User: The target is a type II toxin-antitoxin system HicB family antitoxin from Bacillota.

Target sequence: MKKADRYFYPAVFTYESGQEIAVDFPDLKCATSGVNDDDAFLSARELLGCVLYGLEEDGEDIPAPTPLSQVKAQPNERAVLVDVYMPSIRQANINRSVNRTVTLPAWLNAAALEHGINFSQVLQDALKSQLHIG

Starting binder: SRRRYSLEELRARVIEALRSMSEEELESPAAVVRALSRVFSRLEGESPSYHKVGGLSAPIGMNLSPEGRAFLKEELAKRGYRLIKNFIQLVR

Predicted structure:
Amino acid sequence: MKKADRYFYPAVFTYESGQEIAVDFPDLKCATSGVNDDDAFLSARELLGCVLYGLEEDGEDIPAPTPLSQVKAQPNERAVLVDVYMPSIRQANINRSVNRTVTLPAWLNAAALEHGINFSQVLQDALKSQLHIG
Amino acid sequence: SRRRYSLEELRARVIEALRSMSEEELESPAAVVRALSRVFSRLEGESPSYHKVGGLSAPIGMNLSPEGRAFLKEELAKRGYRLIKNFIQLVR
């Protein structure tokens, strides 16, 4: 099934005195917050991209967005249409570093430390070689 | 210069906030974020390095100590939420 390049979903920003702005996507059952309008919007885009990427990778159905005109908002809320460009998000997650715990013989670990070996780079190079990647 | 809080104080306040929410409120990610944001606004010193970034308060879950974040993640998971970076997602 073809993945879309861009998604548009309504978010609801909730304003309460003395509180961060709450941001939620009613269609995706997720929320975050921001300290001001700019931060809330950028956090909304990050959240939307993260959740949609997760749904794509898990092979789950992506809920259809509610049209912005149909989103119910209380007096202290604002409905905001938020978009994400998925190719950038997919590429960023391909390049993301992850932690991996490994066990080494004590003598080898000590020798590597003494020689200032970059364990991560050595592991990456070795894996790329075994996988026949560039 | 803000007051530090203990892990025990963080635990107590998060538990109180989440336990005071009805089942209907817990089905609303926005309500949960607001409840946690109120806890954060009353706690000082948990992530002091983030208080110096332009005067902005810490986002939910991003500025806690590793121990505090692990606790928050566990409590949210008990209630059907996943904590990802600074957002929550109801996963049922």

Advisor: All structures and outcomes here are model predictions, untested by experiment.

User: What happens with tyrosine in place of the binder's Val33 and leucine in place of Gln89? Helical Val33 rests against target Ala31, Thr32 and Ser33, and Gln89, on a strand, against target Cys30.

Advisor: The modelled interface deteriorates sharply. The mutant has no reliable placement, so neither substitution can be singled out.

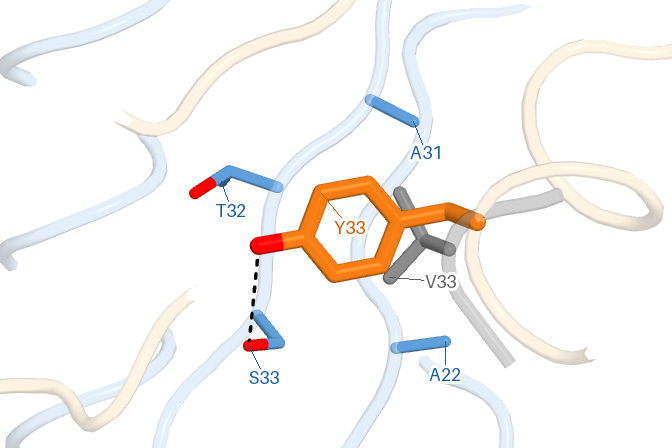
Tyrosine (orange) in place of Val33 (gray), with target Ala31, Thr32 and Ser33 (blue). Dashes in these pictures mark polar contacts in a single prediction; the text counts only contacts that most of the models share.

User: And serine in place of Asn86, aspartate in place of Gln89 and lysine in place of Arg92? Loop residue Asn86 makes a backbone hydrogen bond to target Thr32; Arg92 has no steady partner.

Advisor: Deterioration is severe, and the pose is uncertain. Both mutants so far replace Gln89, a possible common cause.

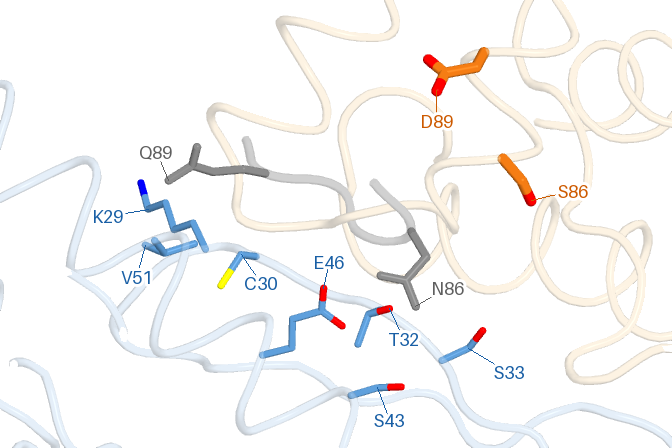
Serine and aspartate in place of Asn86 and Gln89, overlaid on the earlier pose near target Cys30 and Thr32.

User: What about tyrosine in place of Val33 with histidine in place of Phe87? That strand phenylalanine lies against target Thr32, Glu46, Leu47 and Cys50.

Advisor: The modelled interface improves greatly, making this the parent. Tyr33 covers the same residues as valine, while His87 hydrogen-bonds to Thr32 and Glu46 and still touches Leu47. A polar ring probably suits this partly polar site, though the substitutions share the credit.

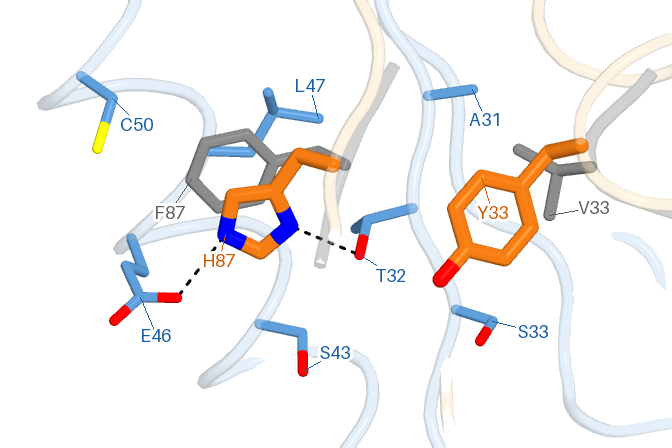
Histidine and tyrosine in place of Phe87 and Val33, with target Thr32, Glu46 and Leu47.

User: Now leucine in place of Lys52, glycine in place of Ala58 and methionine in place of Ile88? Lys52 has no lasting contact, loop residue Ala58 grazes target Glu20, and Ile88 leans on target Ala31, their backbones hydrogen-bonded.

Advisor: A large deterioration follows. Met88 keeps the backbone bond but loses the packing. Branched isoleucine may support the strand better, and glycine may loosen the loop.

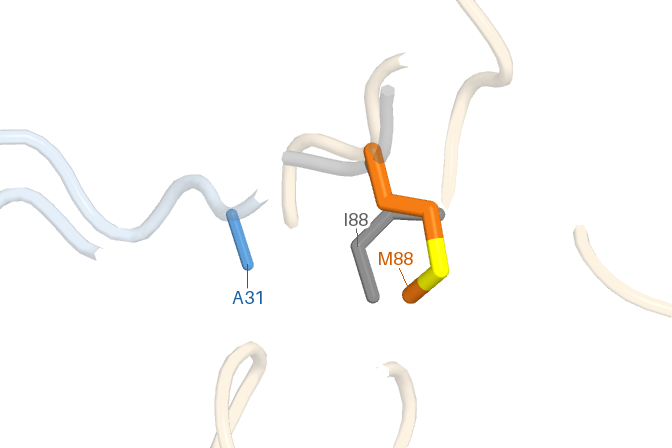
Methionine in place of Ile88, beside target Ala31.

User: Glutamine in place of Ser37, valine in place of Ala58 and asparagine in place of His87? Helical Ser37 brushes target Gln19; His87 bonds to target Thr32 and Glu46.

Advisor: The interface deteriorates heavily, with no dependable pose. Losing the histidine ring is one plausible cause.

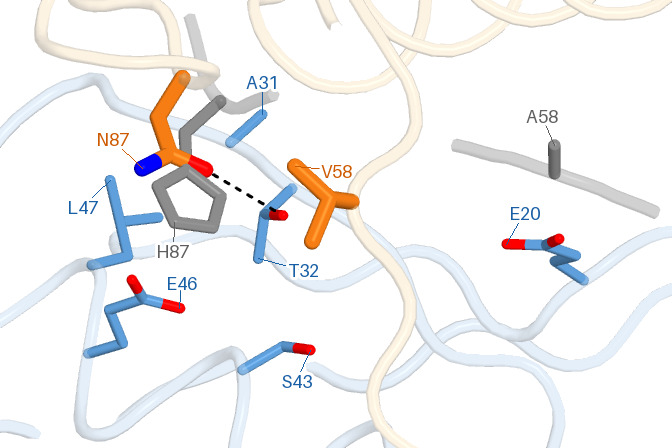
Asparagine and valine in place of His87 and Ala58, with target Glu20, Thr32 and Glu46.

User: Lysine in place of Ala30, a helix residue touching target Asp24, and asparagine in place of Ser37?

Advisor: The interface improves, and this becomes the parent. Lys30 forms a salt bridge with target Glu77 and hydrogen-bonds to Thr14, so a long positive side chain seems to suit this acidic patch. Asn37 bonds to target Ser33, and the pose shifts, bringing binder Arg42 to target Glu20.

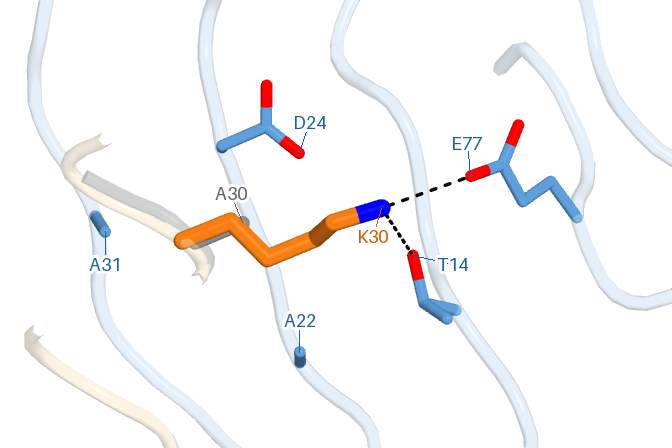
Lysine in place of Ala30, with target Thr14, Asp24 and Glu77.

User: Isoleucine in place of Arg34, lysine in place of Arg42 and phenylalanine in place of Ile88? Helical Arg34 engages target Glu16, Gln19 and Ala22; Arg42 forms salt bridges with target Glu20 and Asp39.

Advisor: It deteriorates substantially, and the pose moves. Ile34 scarcely reaches Glu16, Lys42 finds no stable partner, and Phe88 keeps the backbone bond. The lost charge pairs probably contribute.

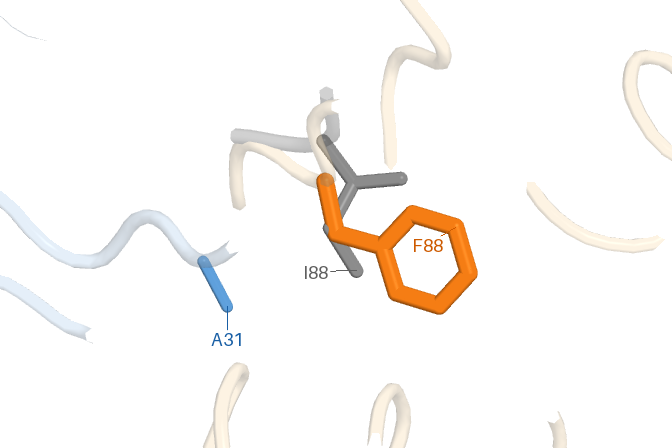
Phenylalanine in place of Ile88, beside target Ala31.

User: Alanine in place of Glu9, methionine in place of Glu44 and lysine in place of Pro59? None holds a steady target contact.

Advisor: The modelled interface improves, giving a new parent. From its loop, Lys59 forms a salt bridge with target Asp39 and hydrogen-bonds to Ser43 and the Ser33 backbone. This likely outweighs the bonds that binder Asn37 and Arg42 lose. Ala9 and Met44 stay off the interface, though removing two negative charges could help against this acidic surface.

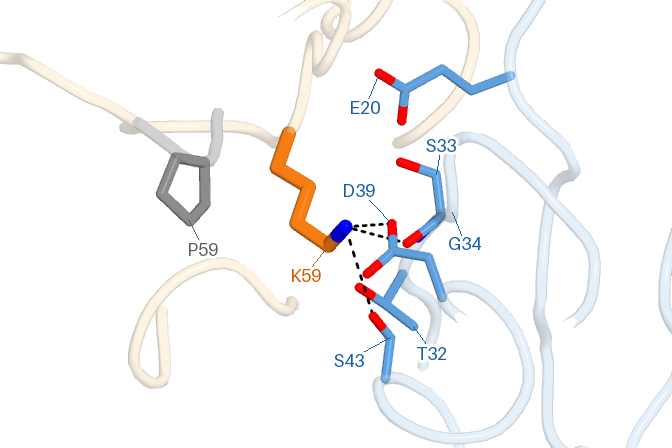
Lysine in place of Pro59, the old binder overlaid on the new pose, with target Ser33, Asp39 and Ser43.

User: Serine in place of Asn37, asparagine in place of Ser57 and lysine in place of Ile88? The first two skim target Glu20, and Ile88 pairs with the Ala31 backbone.

Advisor: The deterioration is large. Ser37 bonds to target Gln19 and Lys88 to Thr32, Ser43 and Glu46, but the pose shifts and binder Leu90 takes over the Ala31 pairing. The new bonds apparently cannot compensate for a displaced strand.

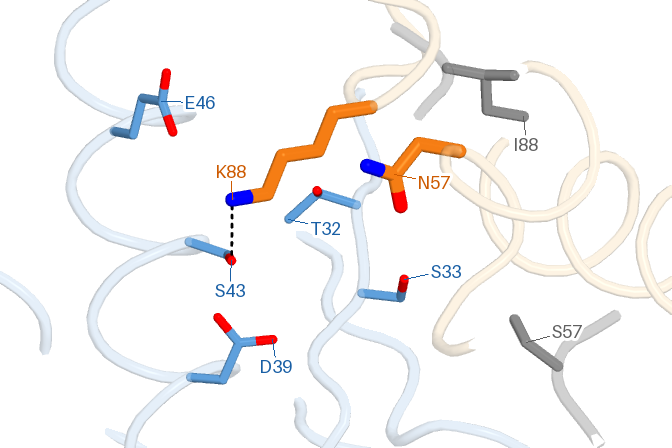
Lysine and asparagine in place of Ile88 and Ser57, the old binder overlaid on the new pose, with target Ser43 and Glu46.

User: Tryptophan in place of Tyr33, which covers target Ala31 to Ser33, and valine in place of His87, the partner of Thr32 and Glu46?

Advisor: The interface deteriorates markedly. Trp33 keeps the packing and adds a hydrogen bond to target Ser33, but Val87 touches only Leu47. Histidine's lost bonds are the likelier cause.

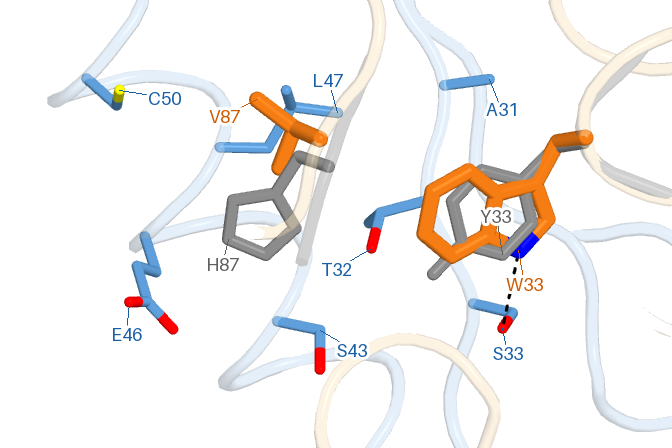
Valine and tryptophan in place of His87 and Tyr33, with target Thr32, Ser33 and Leu47.

User: Alanine in place of Pro29, lysine in place of Arg34 and phenylalanine in place of His87? Helical Pro29 sits against target Lys29 and Cys30; the others keep their partners described above.

Advisor: This brings a steep deterioration. Ala29 loses target Lys29, Lys34 retains only the Glu16 salt bridge, and Phe87 packs without hydrogen bonding. The losses may add up.

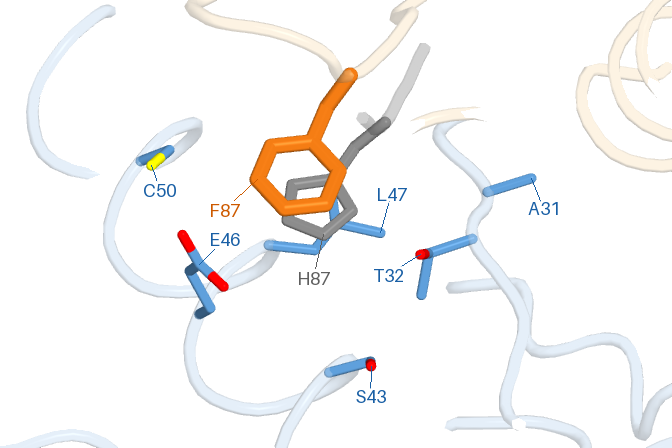
Phenylalanine in place of His87, with target Thr32, Glu46, Leu47 and Cys50.

User: Histidine in place of Tyr33 and phenylalanine in place of His87, both beside target Thr32?

Advisor: The modelled interface deteriorates. His33 adds hydrogen bonds to target Ser33, but Phe87 cannot replace those to Thr32 and Glu46, which may matter more.

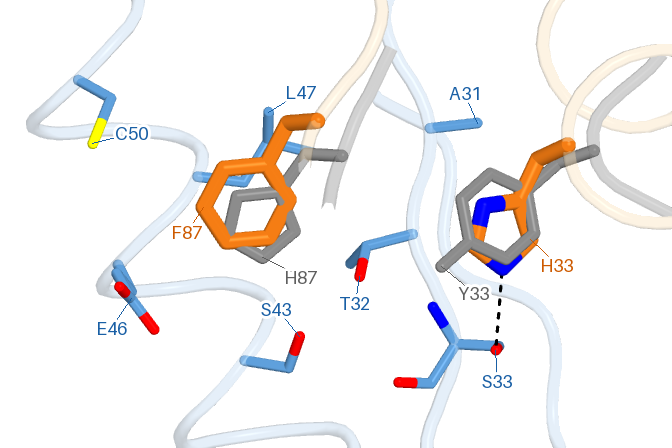
Phenylalanine and histidine in place of His87 and Tyr33, with target Thr32, Ser33 and Glu46.

User: Arginine in place of Lys59, the partner of target Asp39, and isoleucine in place of Leu90, which pairs with and packs against target Lys29?

Advisor: Here it deteriorates. Ile90 preserves leucine's contacts, whereas Arg59 leaves lysine's site and merely brushes target Glu20. Perhaps that site fits a compact amino group better than a broad guanidinium.

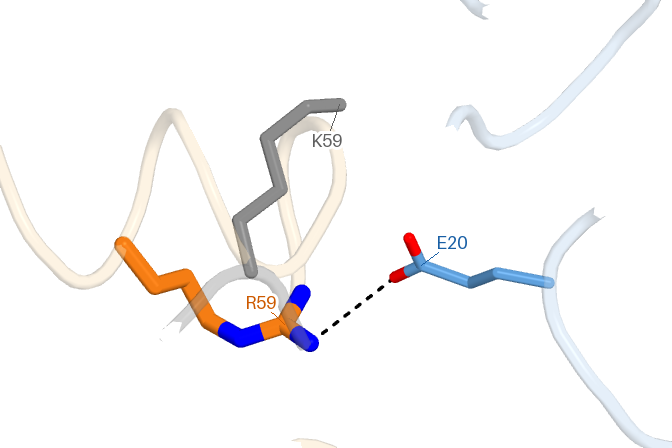
Arginine in place of Lys59, the old binder overlaid on the new pose, near target Glu20.

User: Arginine in place of Tyr33, histidine in place of Ala58 and phenylalanine in place of His87? The first and last flank target Thr32, and Ala58 now makes a backbone hydrogen bond to target Glu20.

Advisor: The result is a deterioration. Arg33 bonds to target Ser33, but the Glu20 bond and His87's bonds vanish, and binder Lys30 releases Thr14. Any of these could contribute.

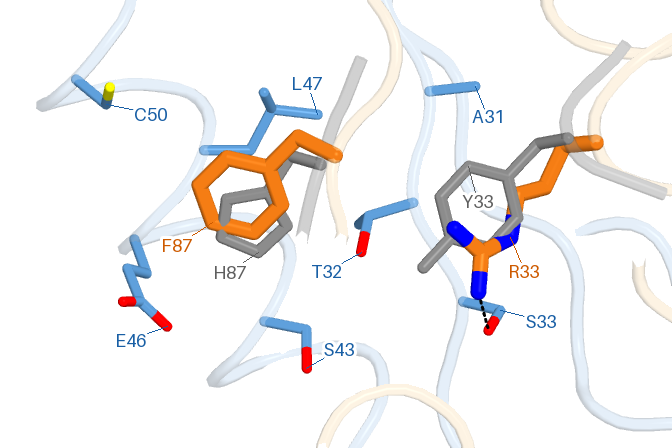
Phenylalanine and arginine in place of His87 and Tyr33, with target Thr32, Ser33 and Glu46.

User: Arginine in place of Glu27, histidine in place of Tyr33 and tyrosine in place of Gln89? Glu27 has no regular partner, Tyr33 covers target Ala31 to Ser33, and Gln89 touches target Cys30 and Val51.

Advisor: The interface deteriorates considerably. The contacts are essentially unchanged and do not explain why.

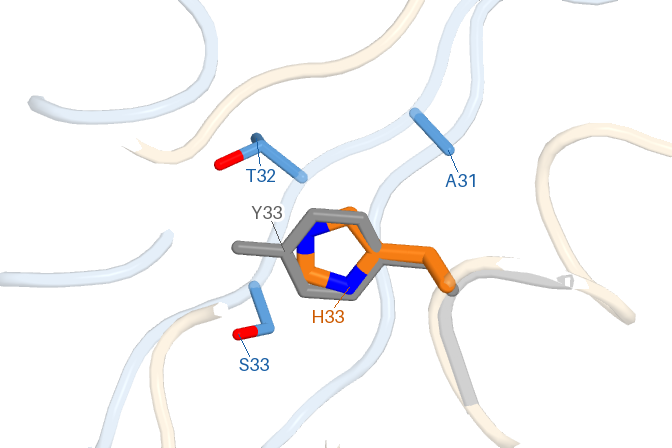
Histidine in place of Tyr33, with target Ala31, Thr32 and Ser33.

User: Glutamine in place of Lys30, which reaches target Thr14 and Glu77, and arginine in place of Ile88, paired with target Ala31?

Advisor: It deteriorates drastically, leaving no trustworthy pose. Neutral glutamine cannot form the salt bridge, and arginine may disturb the strand.

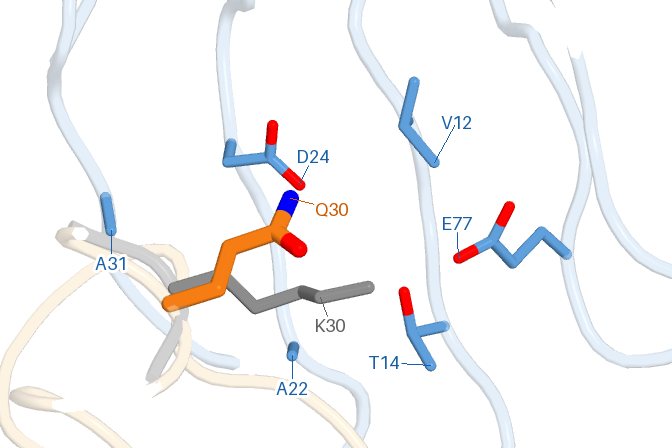
Glutamine in place of Lys30, overlaid on the earlier pose, with target Thr14, Asp24 and Glu77.

User: Threonine in place of Tyr33, over target Ala31 to Ser33, and proline in place of Lys59, bound to target Ser33, Asp39 and Ser43?

Advisor: The modelled interface deteriorates sharply. Thr33 hardly reaches the target's strand and Pro59 has no lasting contact, so two likely anchors go together.

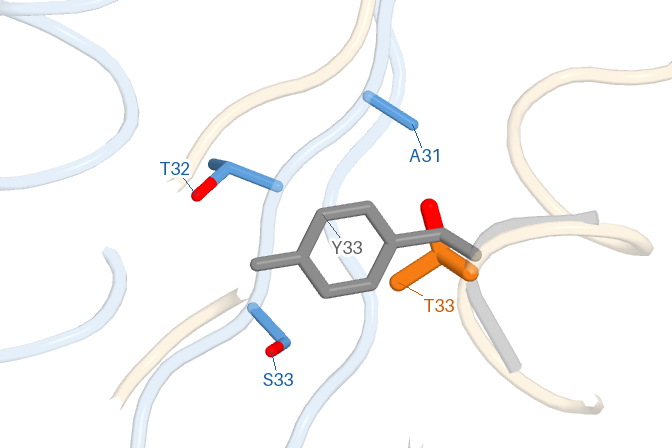
Threonine in place of Tyr33, with target Ala31, Thr32 and Ser33.

User: Which design is best overall, and what does this target want?

Advisor: The parent carrying Ala9, Lys30, Tyr33, Asn37, Met44, Lys59 and His87 is best, with a confidently modelled interface greatly improved over the start.

Its sequence: SRRRYSLEALRARVIEALRSMSEEELESPKAVYRALNRVFSRLMGESPSYHKVGGLSAKIGMNLSPEGRAFLKEELAKRGYRLIKNHIQLVR

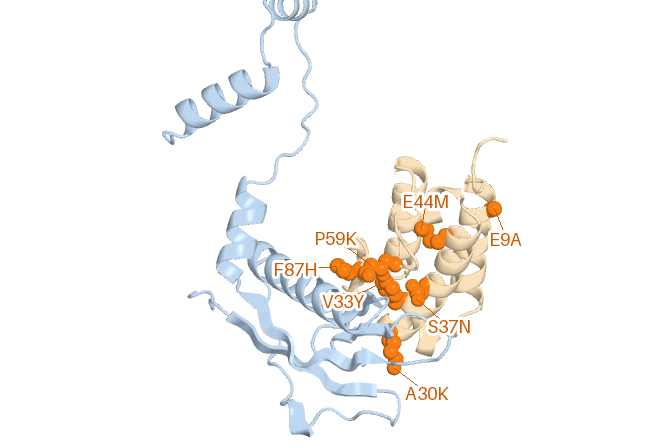
The final complex, target pale blue and binder pale orange, with side chains that differ from the start as orange spheres.

The predictions favor a binder strand whose Ile88 and Leu90 pair with the backbone of target Ala31 and Lys29. Beside it, they favor a polar ring, His87, for target Thr32 and Glu46, and an aromatic Tyr33 over target Ala31 to Ser33. Positive side chains meet the target's acids: Lys30 at Glu77, Arg34 at Glu16, Lys59 at Asp39 and Lys85 at Glu46.

They disfavor replacing Ile88 or Gln89, putting a nonpolar residue at 87, shrinking Tyr33, or swapping lysine and arginine at 34 and 59. Because substitutions always come in groups here, each single-position preference remains an inference.